The starting design is a 126-residue nanobody (VHH), modelled against the strands and adjoining loops of an avidin family protein from Nitrosomonas.

Target: MSTDFTNWQIFQSNEDVLIIHSTLNGDQLTGTVVTDDEELVGQLNGSVTGTGFGSIADFKIFWDDGSVGSYLGTLDHDIRLVGITFSVDDPVTQETFVSS

Starting design: QVQLVETGGGLVQPGGSLRLSCTASGFTFSDFAMRWVRQAPGKGLEWLSGINATGEYTTYADSVKGRFTISRDNAKNTLYLQMNSLQPDDTAVYFCAAQEASGPVLRRRKPIREYWGQGTQVTVSS

Backbone model:
Amino acid sequence: MSTDFTNWQIFQSNEDVLIIHSTLNGDQLTGTVVTDDEELVGQLNGSVTGTGFGSIADFKIFWDDGSVGSYLGTLDHDIRLVGITFSVDDPVTQETFVSS
Amino acid sequence: QVQLVETGGGLVQPGGSLRLSCTASGFTFSDFAMRWVRQAPGKGLEWLSGINATGEYTTYADSVKGRFTISRDNAKNTLYLQMNSLQPDDTAVYFCAAQEASGPVLRRRKPIREYWGQGTQVTVSS
């Protein structure tokens, strides 16, 4: 049930679903993201600091359409990433997200 | 009446450079993320580069990274693509596109306002 930062998904409160293929090298998280309908592709870059419960993830997804999503979350007791996301161009409009 | 008008295309030799411009009117340019896309003869659309509404963040396809540079001047309502080291397979019609930046990223359940230019031809040939 823990999030594998290699092949994982994000479910956002606005019903967007992201499919992520990434690599965690030390604290550095990088990867490729696609929407579940495969209509939009993005590049993920950021960090996961810590191990297991209470780790902090702070990363951005740079989408092909020029938009950039910011993601800030923590790993919960089930080692699932939970947090908030927003566009860097509109940070007051936030959604929640959970990984699986 | 929204318009995006691309200019700066033309014929160039391999290894050459071109700078494309995309001039916007009819909407608040600084509220939109922008991107460049091309279509080579007989092929589908290929995304090249994107830039957020303020210009703080840019992205590039691997095929053009290091050769192409996207930028914007919000005071002039203009998007740019500097293209260097052009090769014959860069031959295509180049389009700019705009996407409304407000609201949550990935508003798939609510269609995002999107505008497209008519395109400008770039031909790379010896």

Numbering runs sequentially along each chain, with no antibody scheme. The binder's A33 and R35 (CDR1), W47 (framework) and Q99 (CDR3) gather around target D64, D65 and G66. In CDR2, N52 and A53 hydrogen-bond to target D89, while Y57 and T59 rest on target F62. Further along CDR3, V105 and L106 lie against target W63, and R108 forms salt bridges with target D36 and D37.

All structures and outcomes here are computed predictions, and none comes from an experiment. Each step is compared with the parent sequence, meaning the best design up to that point.

Q: After L106->Y, does the binder attach to the target better than before?

A: Yes, it is predicted to attach better, and Y106 is carried forward. This CDR3 leucine lies against target D16, L18, T35 and W63, with a backbone hydrogen bond to N14, whereas tyrosine only grazes D16. Its neighbors trade contacts: binder P104 leaves target T93 for T85 and F86, and binder V105 leaves G69 for D16. The benefit may come from the loop settling differently, since the tyrosine's own contacts do not explain it.

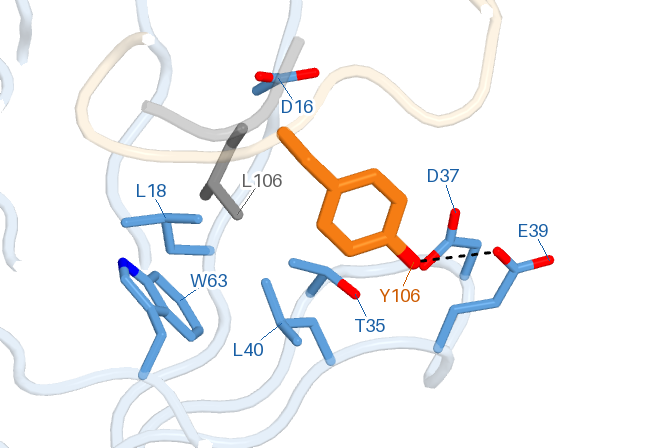
L106->Y, with the old side chain gray, the new one orange, and target residues including D16, L18, T35 and W63 blue. Each close-up shows one of several predicted models, with close polar atoms joined by dashes; the description keeps to bonds found in a majority of the models.

Q: Briefly, what does Q99->S do to binding?

A: It improves predicted binding, and S99 joins the parent sequence. Serine gives up glutamine's hydrogen bond to target D65 but stays in contact. The backbones of binder A101 and G103 gain hydrogen bonds to target S87 and D90, suggesting that a small, neutral side chain lets CDR3 seat more closely.

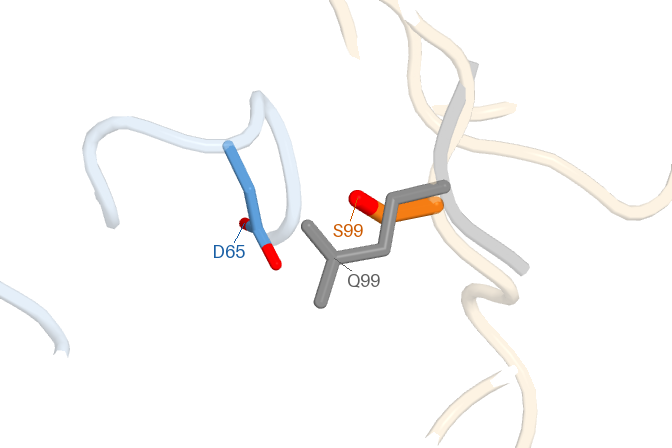
Q99->S beside target D65.

Q: Does the N52->R/S99->Y variant bind better or worse than the parent sequence?

A: Far worse by prediction, and it is set aside. No reliable bound arrangement emerges. In the parent, N52 hydrogen-bonds to target G66 and D89, and S99 touches D65. Either larger replacement could crowd the interface, but their effects cannot be separated.

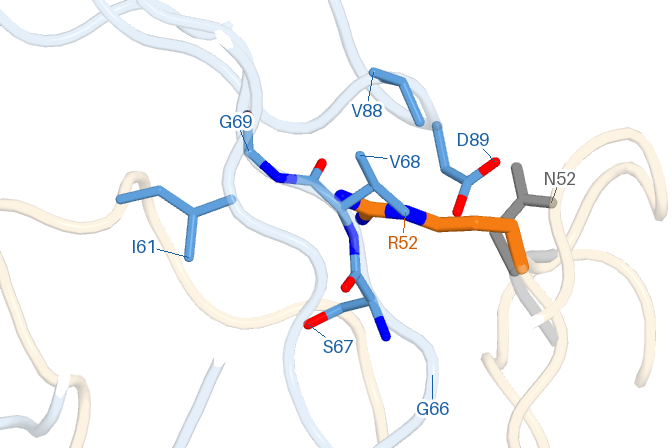
N52->R laid onto the earlier design's pose, near target G66, S67, V68 and D89.

Q: Does A33->I help the binder attach?

A: No, it is predicted to attach less well, so alanine stays. Both side chains touch target G66 and S67 from CDR1, but with isoleucine, binder S99 loses target D65 and binder A101 loses its bond to S87. The branched side chain may nudge CDR3 out of place.

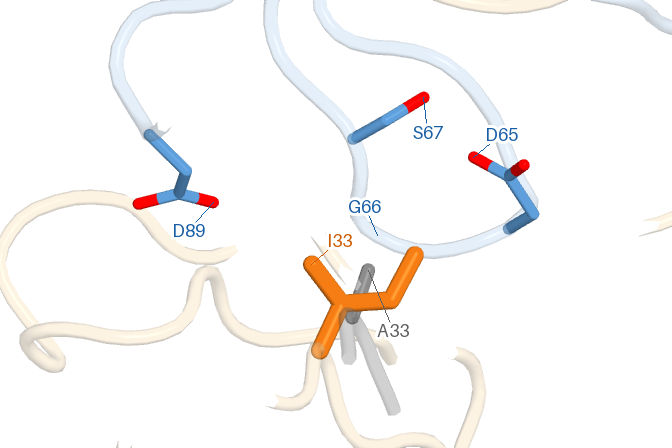
A33->I with target D65, G66, S67 and D89.

Q: What is the effect of R35->Y on binding?

A: It severely impairs predicted binding, and arginine is retained. R35 rests against target D65, while the tyrosine variant cannot be placed with confidence. A rigid, neutral ring is probably a poor substitute for a flexible positive side chain beside this acidic loop.

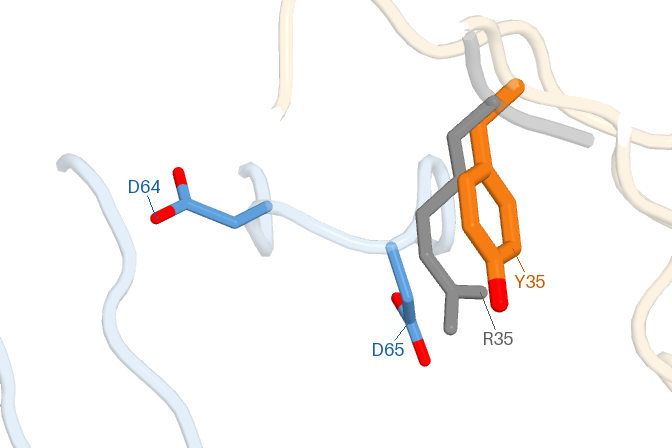
R35->Y beside target D64 and D65.

Q: Is the G50->L variant a stronger or weaker binder than the parent sequence?

A: Much weaker in the prediction, so glycine remains. G50 in CDR2 only brushes target G66, and the leucine variant has no dependable pose. A residue with little contact can still matter: the absence of a side chain may be what leaves room for the target.

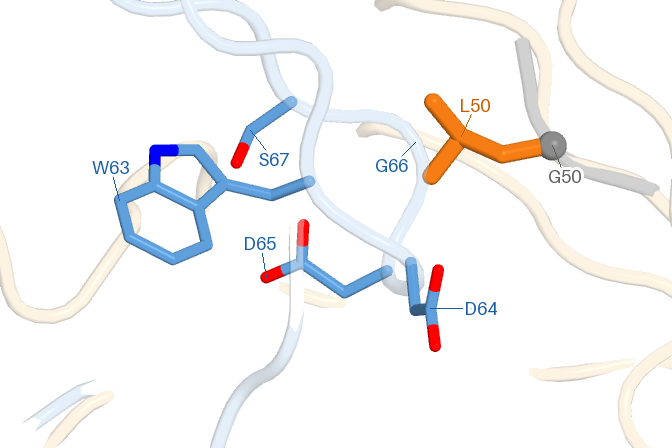
G50->L laid onto the earlier design's pose, beside target W63 through S67.

Q: With T59->N, does the binder attach better than before?

A: No, predicted binding is about as before, and the parent keeps threonine. Both of these modest polar side chains lean on target F62 from CDR2, which is consistent with the unchanged outcome.

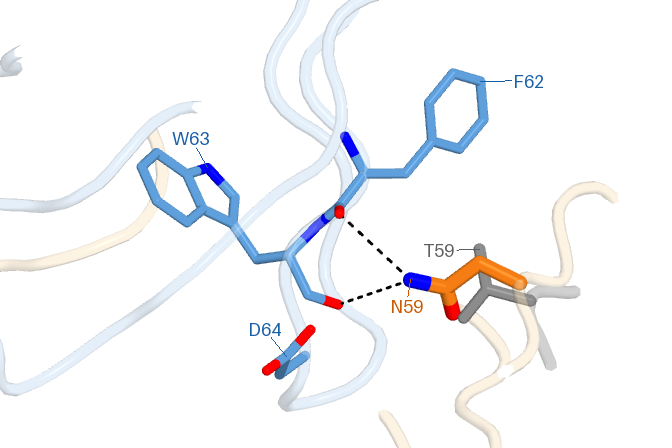
T59->N with target F62, W63 and D64.

Q: In short, how does S99->L affect binding?

A: It greatly impairs modelled binding and is dropped. Leucine still touches target D65, but binder A33 loses contact with target S67, and binder A101 loses its bond to S87. A larger, oily group probably suits this charged neighbor poorly and disturbs the surrounding fit.

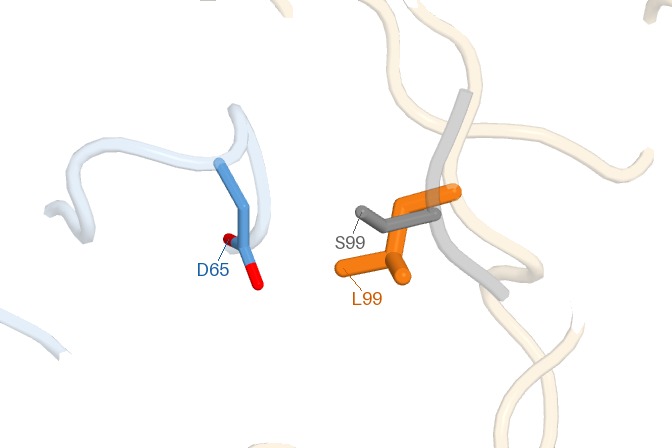
S99->L beside target D65.

Q: Would an S102->E variant bind better or worse than the parent sequence?

A: Worse; predicted binding drops, and serine stays. Either residue at this CDR3 position only skims target D90. With glutamate, binder G103 loses its bond to D90 and binder R109 loses its salt bridge to target E15. Repulsion between the added negative charge and the acidic surface is a plausible cause.

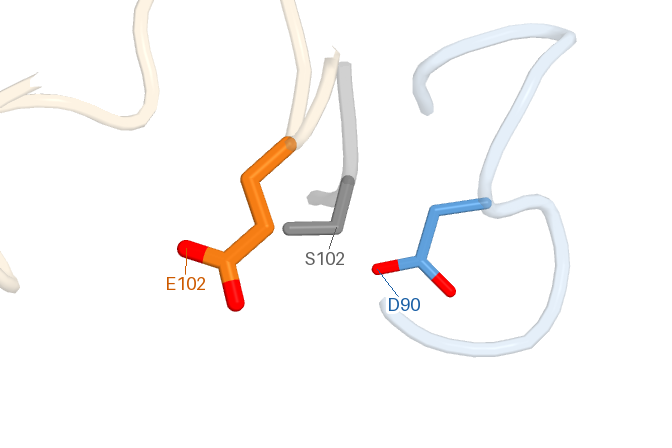
S102->E near target D90.

Q: After G50->H, does the binder hold the target better?

A: No, it is predicted to hold far less well, and the substitution is discarded. Glycine's light touch on target G66 gives way to a complex with no trustworthy arrangement. Polar histidine fares like nonpolar leucine, which points to size as the likely problem.

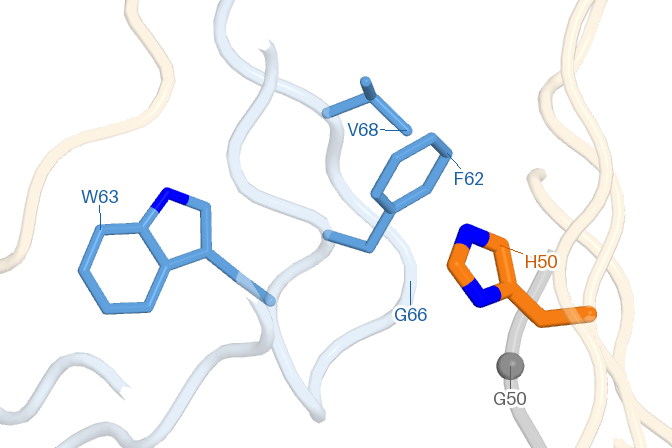
G50->H with target F62, W63, G66 and V68.

Q: What does A101->Y mean for binding?

A: It impairs predicted binding, so alanine is kept. Tyrosine hydrogen-bonds to the backbone of target D89 and extends the contact to D90, but alanine's backbone bond to target S87 disappears. The ring may gain its contacts at the expense of the CDR3 backbone's fit.

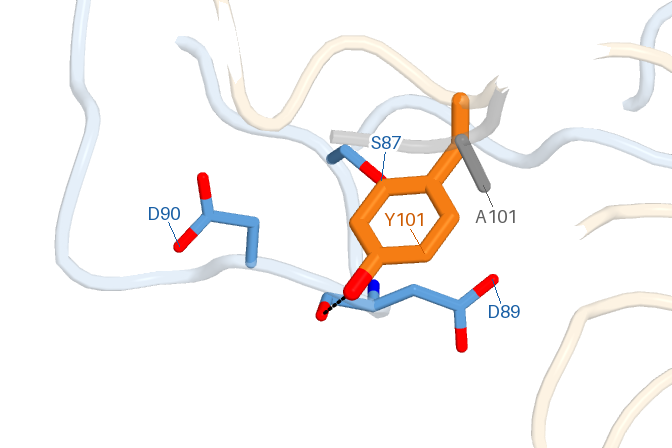
A101->Y with target S87, D89 and D90.

Q: Does the R107->Y variant bind better or worse than its parent?

A: Worse; computed binding falls, and arginine remains. R107 in CDR3 makes only glancing contact with target D16. Tyrosine adds a hydrogen bond to target E95, but binder R109 loses its salt bridge to E15. Removing a positive charge near so many acidic residues may outweigh the new bond.

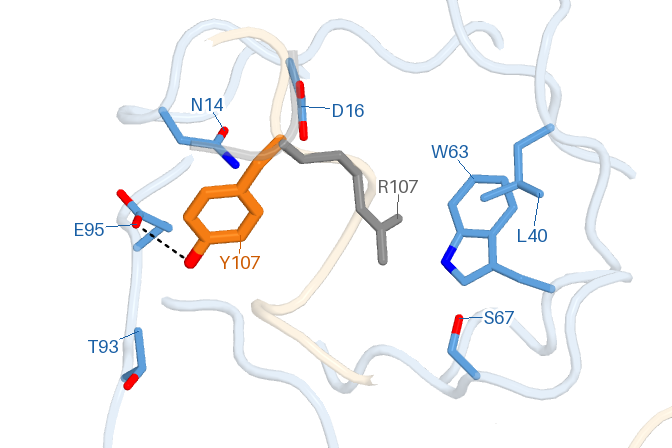
R107->Y amid target residues including N14, D16, W63 and E95.

Q: Does R35->H make the binder attach better?

A: No, it is expected to attach far less well, and the parent is unchanged. Arginine lies against target D65, but the histidine variant yields no convincing placement. Histidine is shorter and mostly uncharged, so, like tyrosine, it probably cannot offer the acidic loop a positive partner.

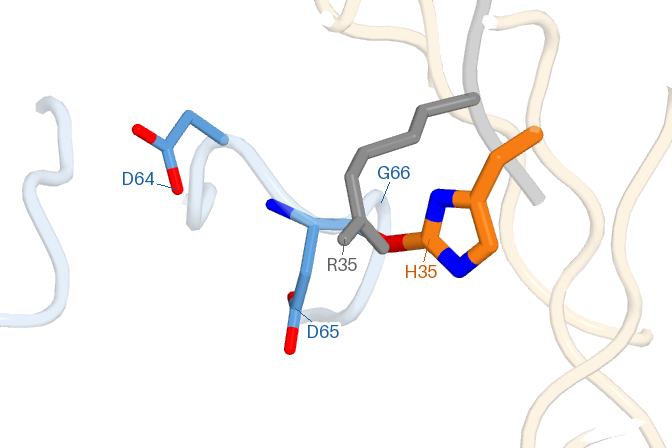
R35->H beside target D64, D65 and G66.

Q: Briefly, what does R35->K do to binding?

A: It has essentially no predicted effect, and arginine stays in the parent. Lysine keeps the contact with target D65, although the pose shifts and CDR3 loses contacts with target D90 and E15. Set beside tyrosine and histidine, this suggests that the position needs a positive charge on a long, flexible arm.

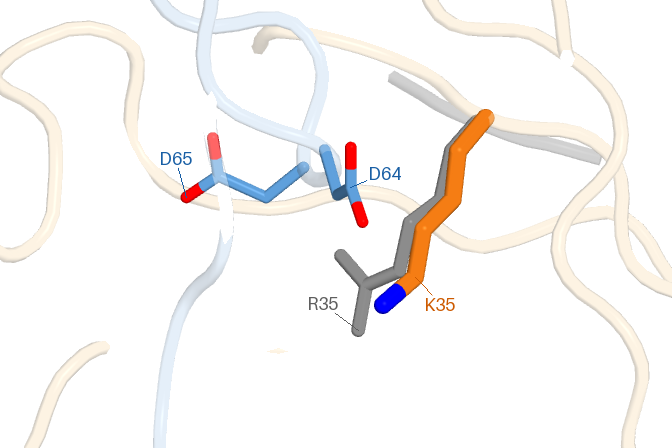
R35->K beside target D64 and D65.

Q: Would the M34->D/T54->S variant bind better or worse than the parent sequence?

A: Better; predicted binding improves, and both substitutions are carried forward. Position 34 in CDR1 hardly reaches target D65 and G66 before or after. In CDR2, threonine's faint contact with target D89 becomes a hydrogen bond from serine's backbone, and binder P104 returns to target T85 and F86. These contacts may account for the gain, but neither substitution can be credited alone.

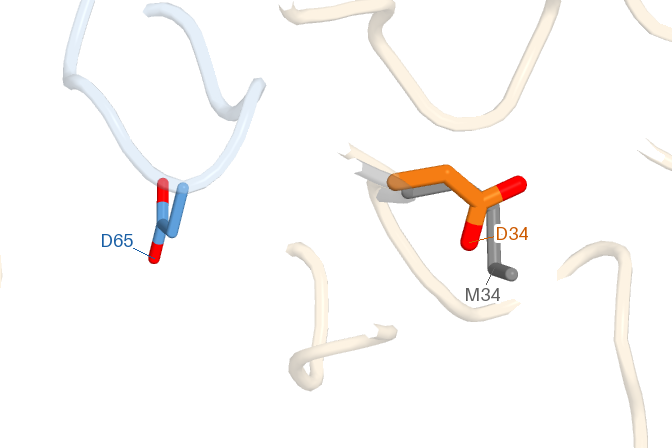
M34->D near target D65.

Q: After S54->R/P104->K, does the binder attach better than before?

A: No, it is predicted to attach less well, and neither is kept. R54 preserves the backbone bond to target D89. K104 loses proline's seat on target T85 and F86 and only brushes Q12, N14 and D16. Binder W47 also sits less closely on target D64, and binder A101 loses its bond to S87. Losing the rigid proline may loosen CDR3, though the arginine could contribute too.

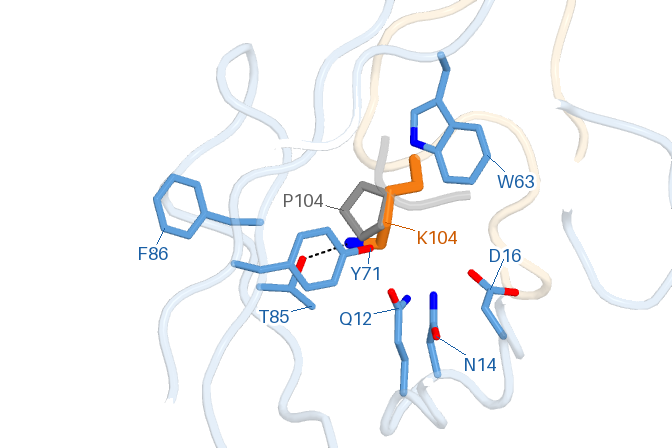
P104->K with target residues including Q12, N14, D16, T85 and F86.

Q: How does Y57->H affect binding?

A: It impairs modelled binding, so tyrosine stays. Histidine still meets target K60, F62 and V68 but no longer reaches V88, and binder P104 comes away from target T85 and F86. The larger ring probably covers this mostly nonpolar patch more fully.

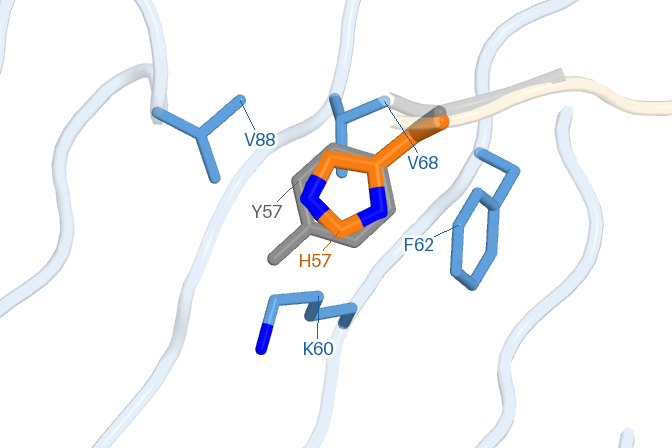
Y57->H with target K60, F62, V68 and V88.

Q: Does the S99->D variant bind better or worse than the parent sequence?

A: Far worse; predicted binding drops sharply, and serine is retained. Aspartate still touches target D65, placing like charges together, and binder A101 loses its hold on target S87 and D89. Repulsion is the likely cause, so a short side chain alone seems insufficient here.

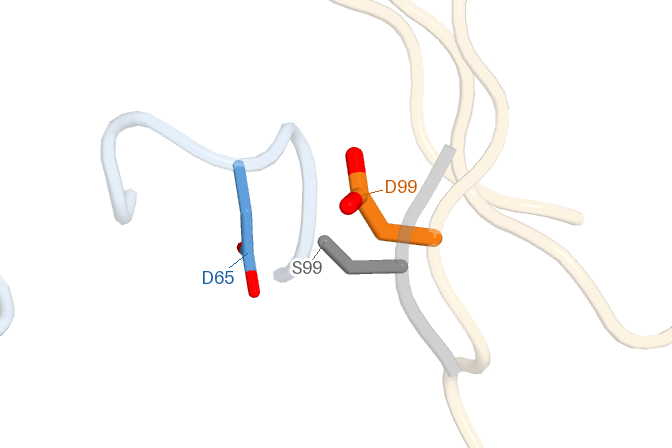
S99->D beside target D65.

The best design overall carries M34->D/T54->S/Q99->S/L106->Y and is predicted to bind far better than the start, with a confidently modelled interface.

Final design: QVQLVETGGGLVQPGGSLRLSCTASGFTFSDFADRWVRQAPGKGLEWLSGINASGEYTTYADSVKGRFTISRDNAKNTLYLQMNSLQPDDTAVYFCAASEASGPVYRRRKPIREYWGQGTQVTVSS

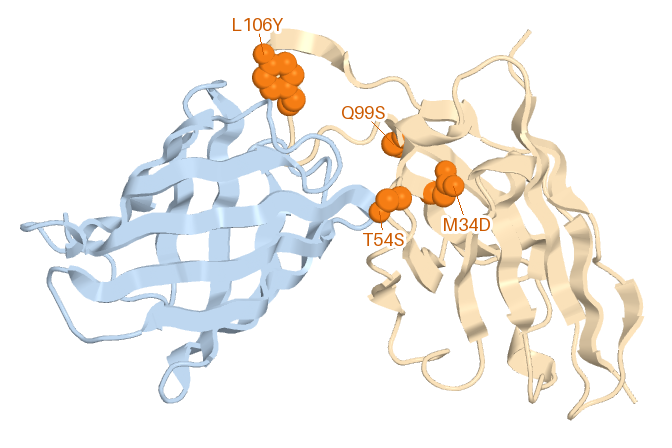
The whole final complex, with the target pale blue, the binder pale orange, and side chains that differ from the start as orange spheres.

The predictions favor a binder that fits closely around the target's acidic loops at D64–D65 and D89. Facing D65, they favor arginine or lysine at binder position 35 and small, neutral serine at 99, with alanine at 33 and glycine at 50 apparently leaving room nearby. Binder W47 holds target D64, while N52, A53 and S54 hydrogen-bond to target D89, though the support for S54 comes only in combination with binder D34. Over target F62, a large aromatic ring is preferred at binder position 57, and either threonine or asparagine serves at 59.

In CDR3, the favored design has A101 bonded to target S87, P104 against T85 and F86, V105 against W63, and tyrosine at 106. Its arginines at 107 to 109 lie among the target's acidic residues. The predictions argue against bulk at binder positions 33, 50, 99 and 101, rings at 35, negative charge at 99 or 102, and trading the arginine at 107 for tyrosine.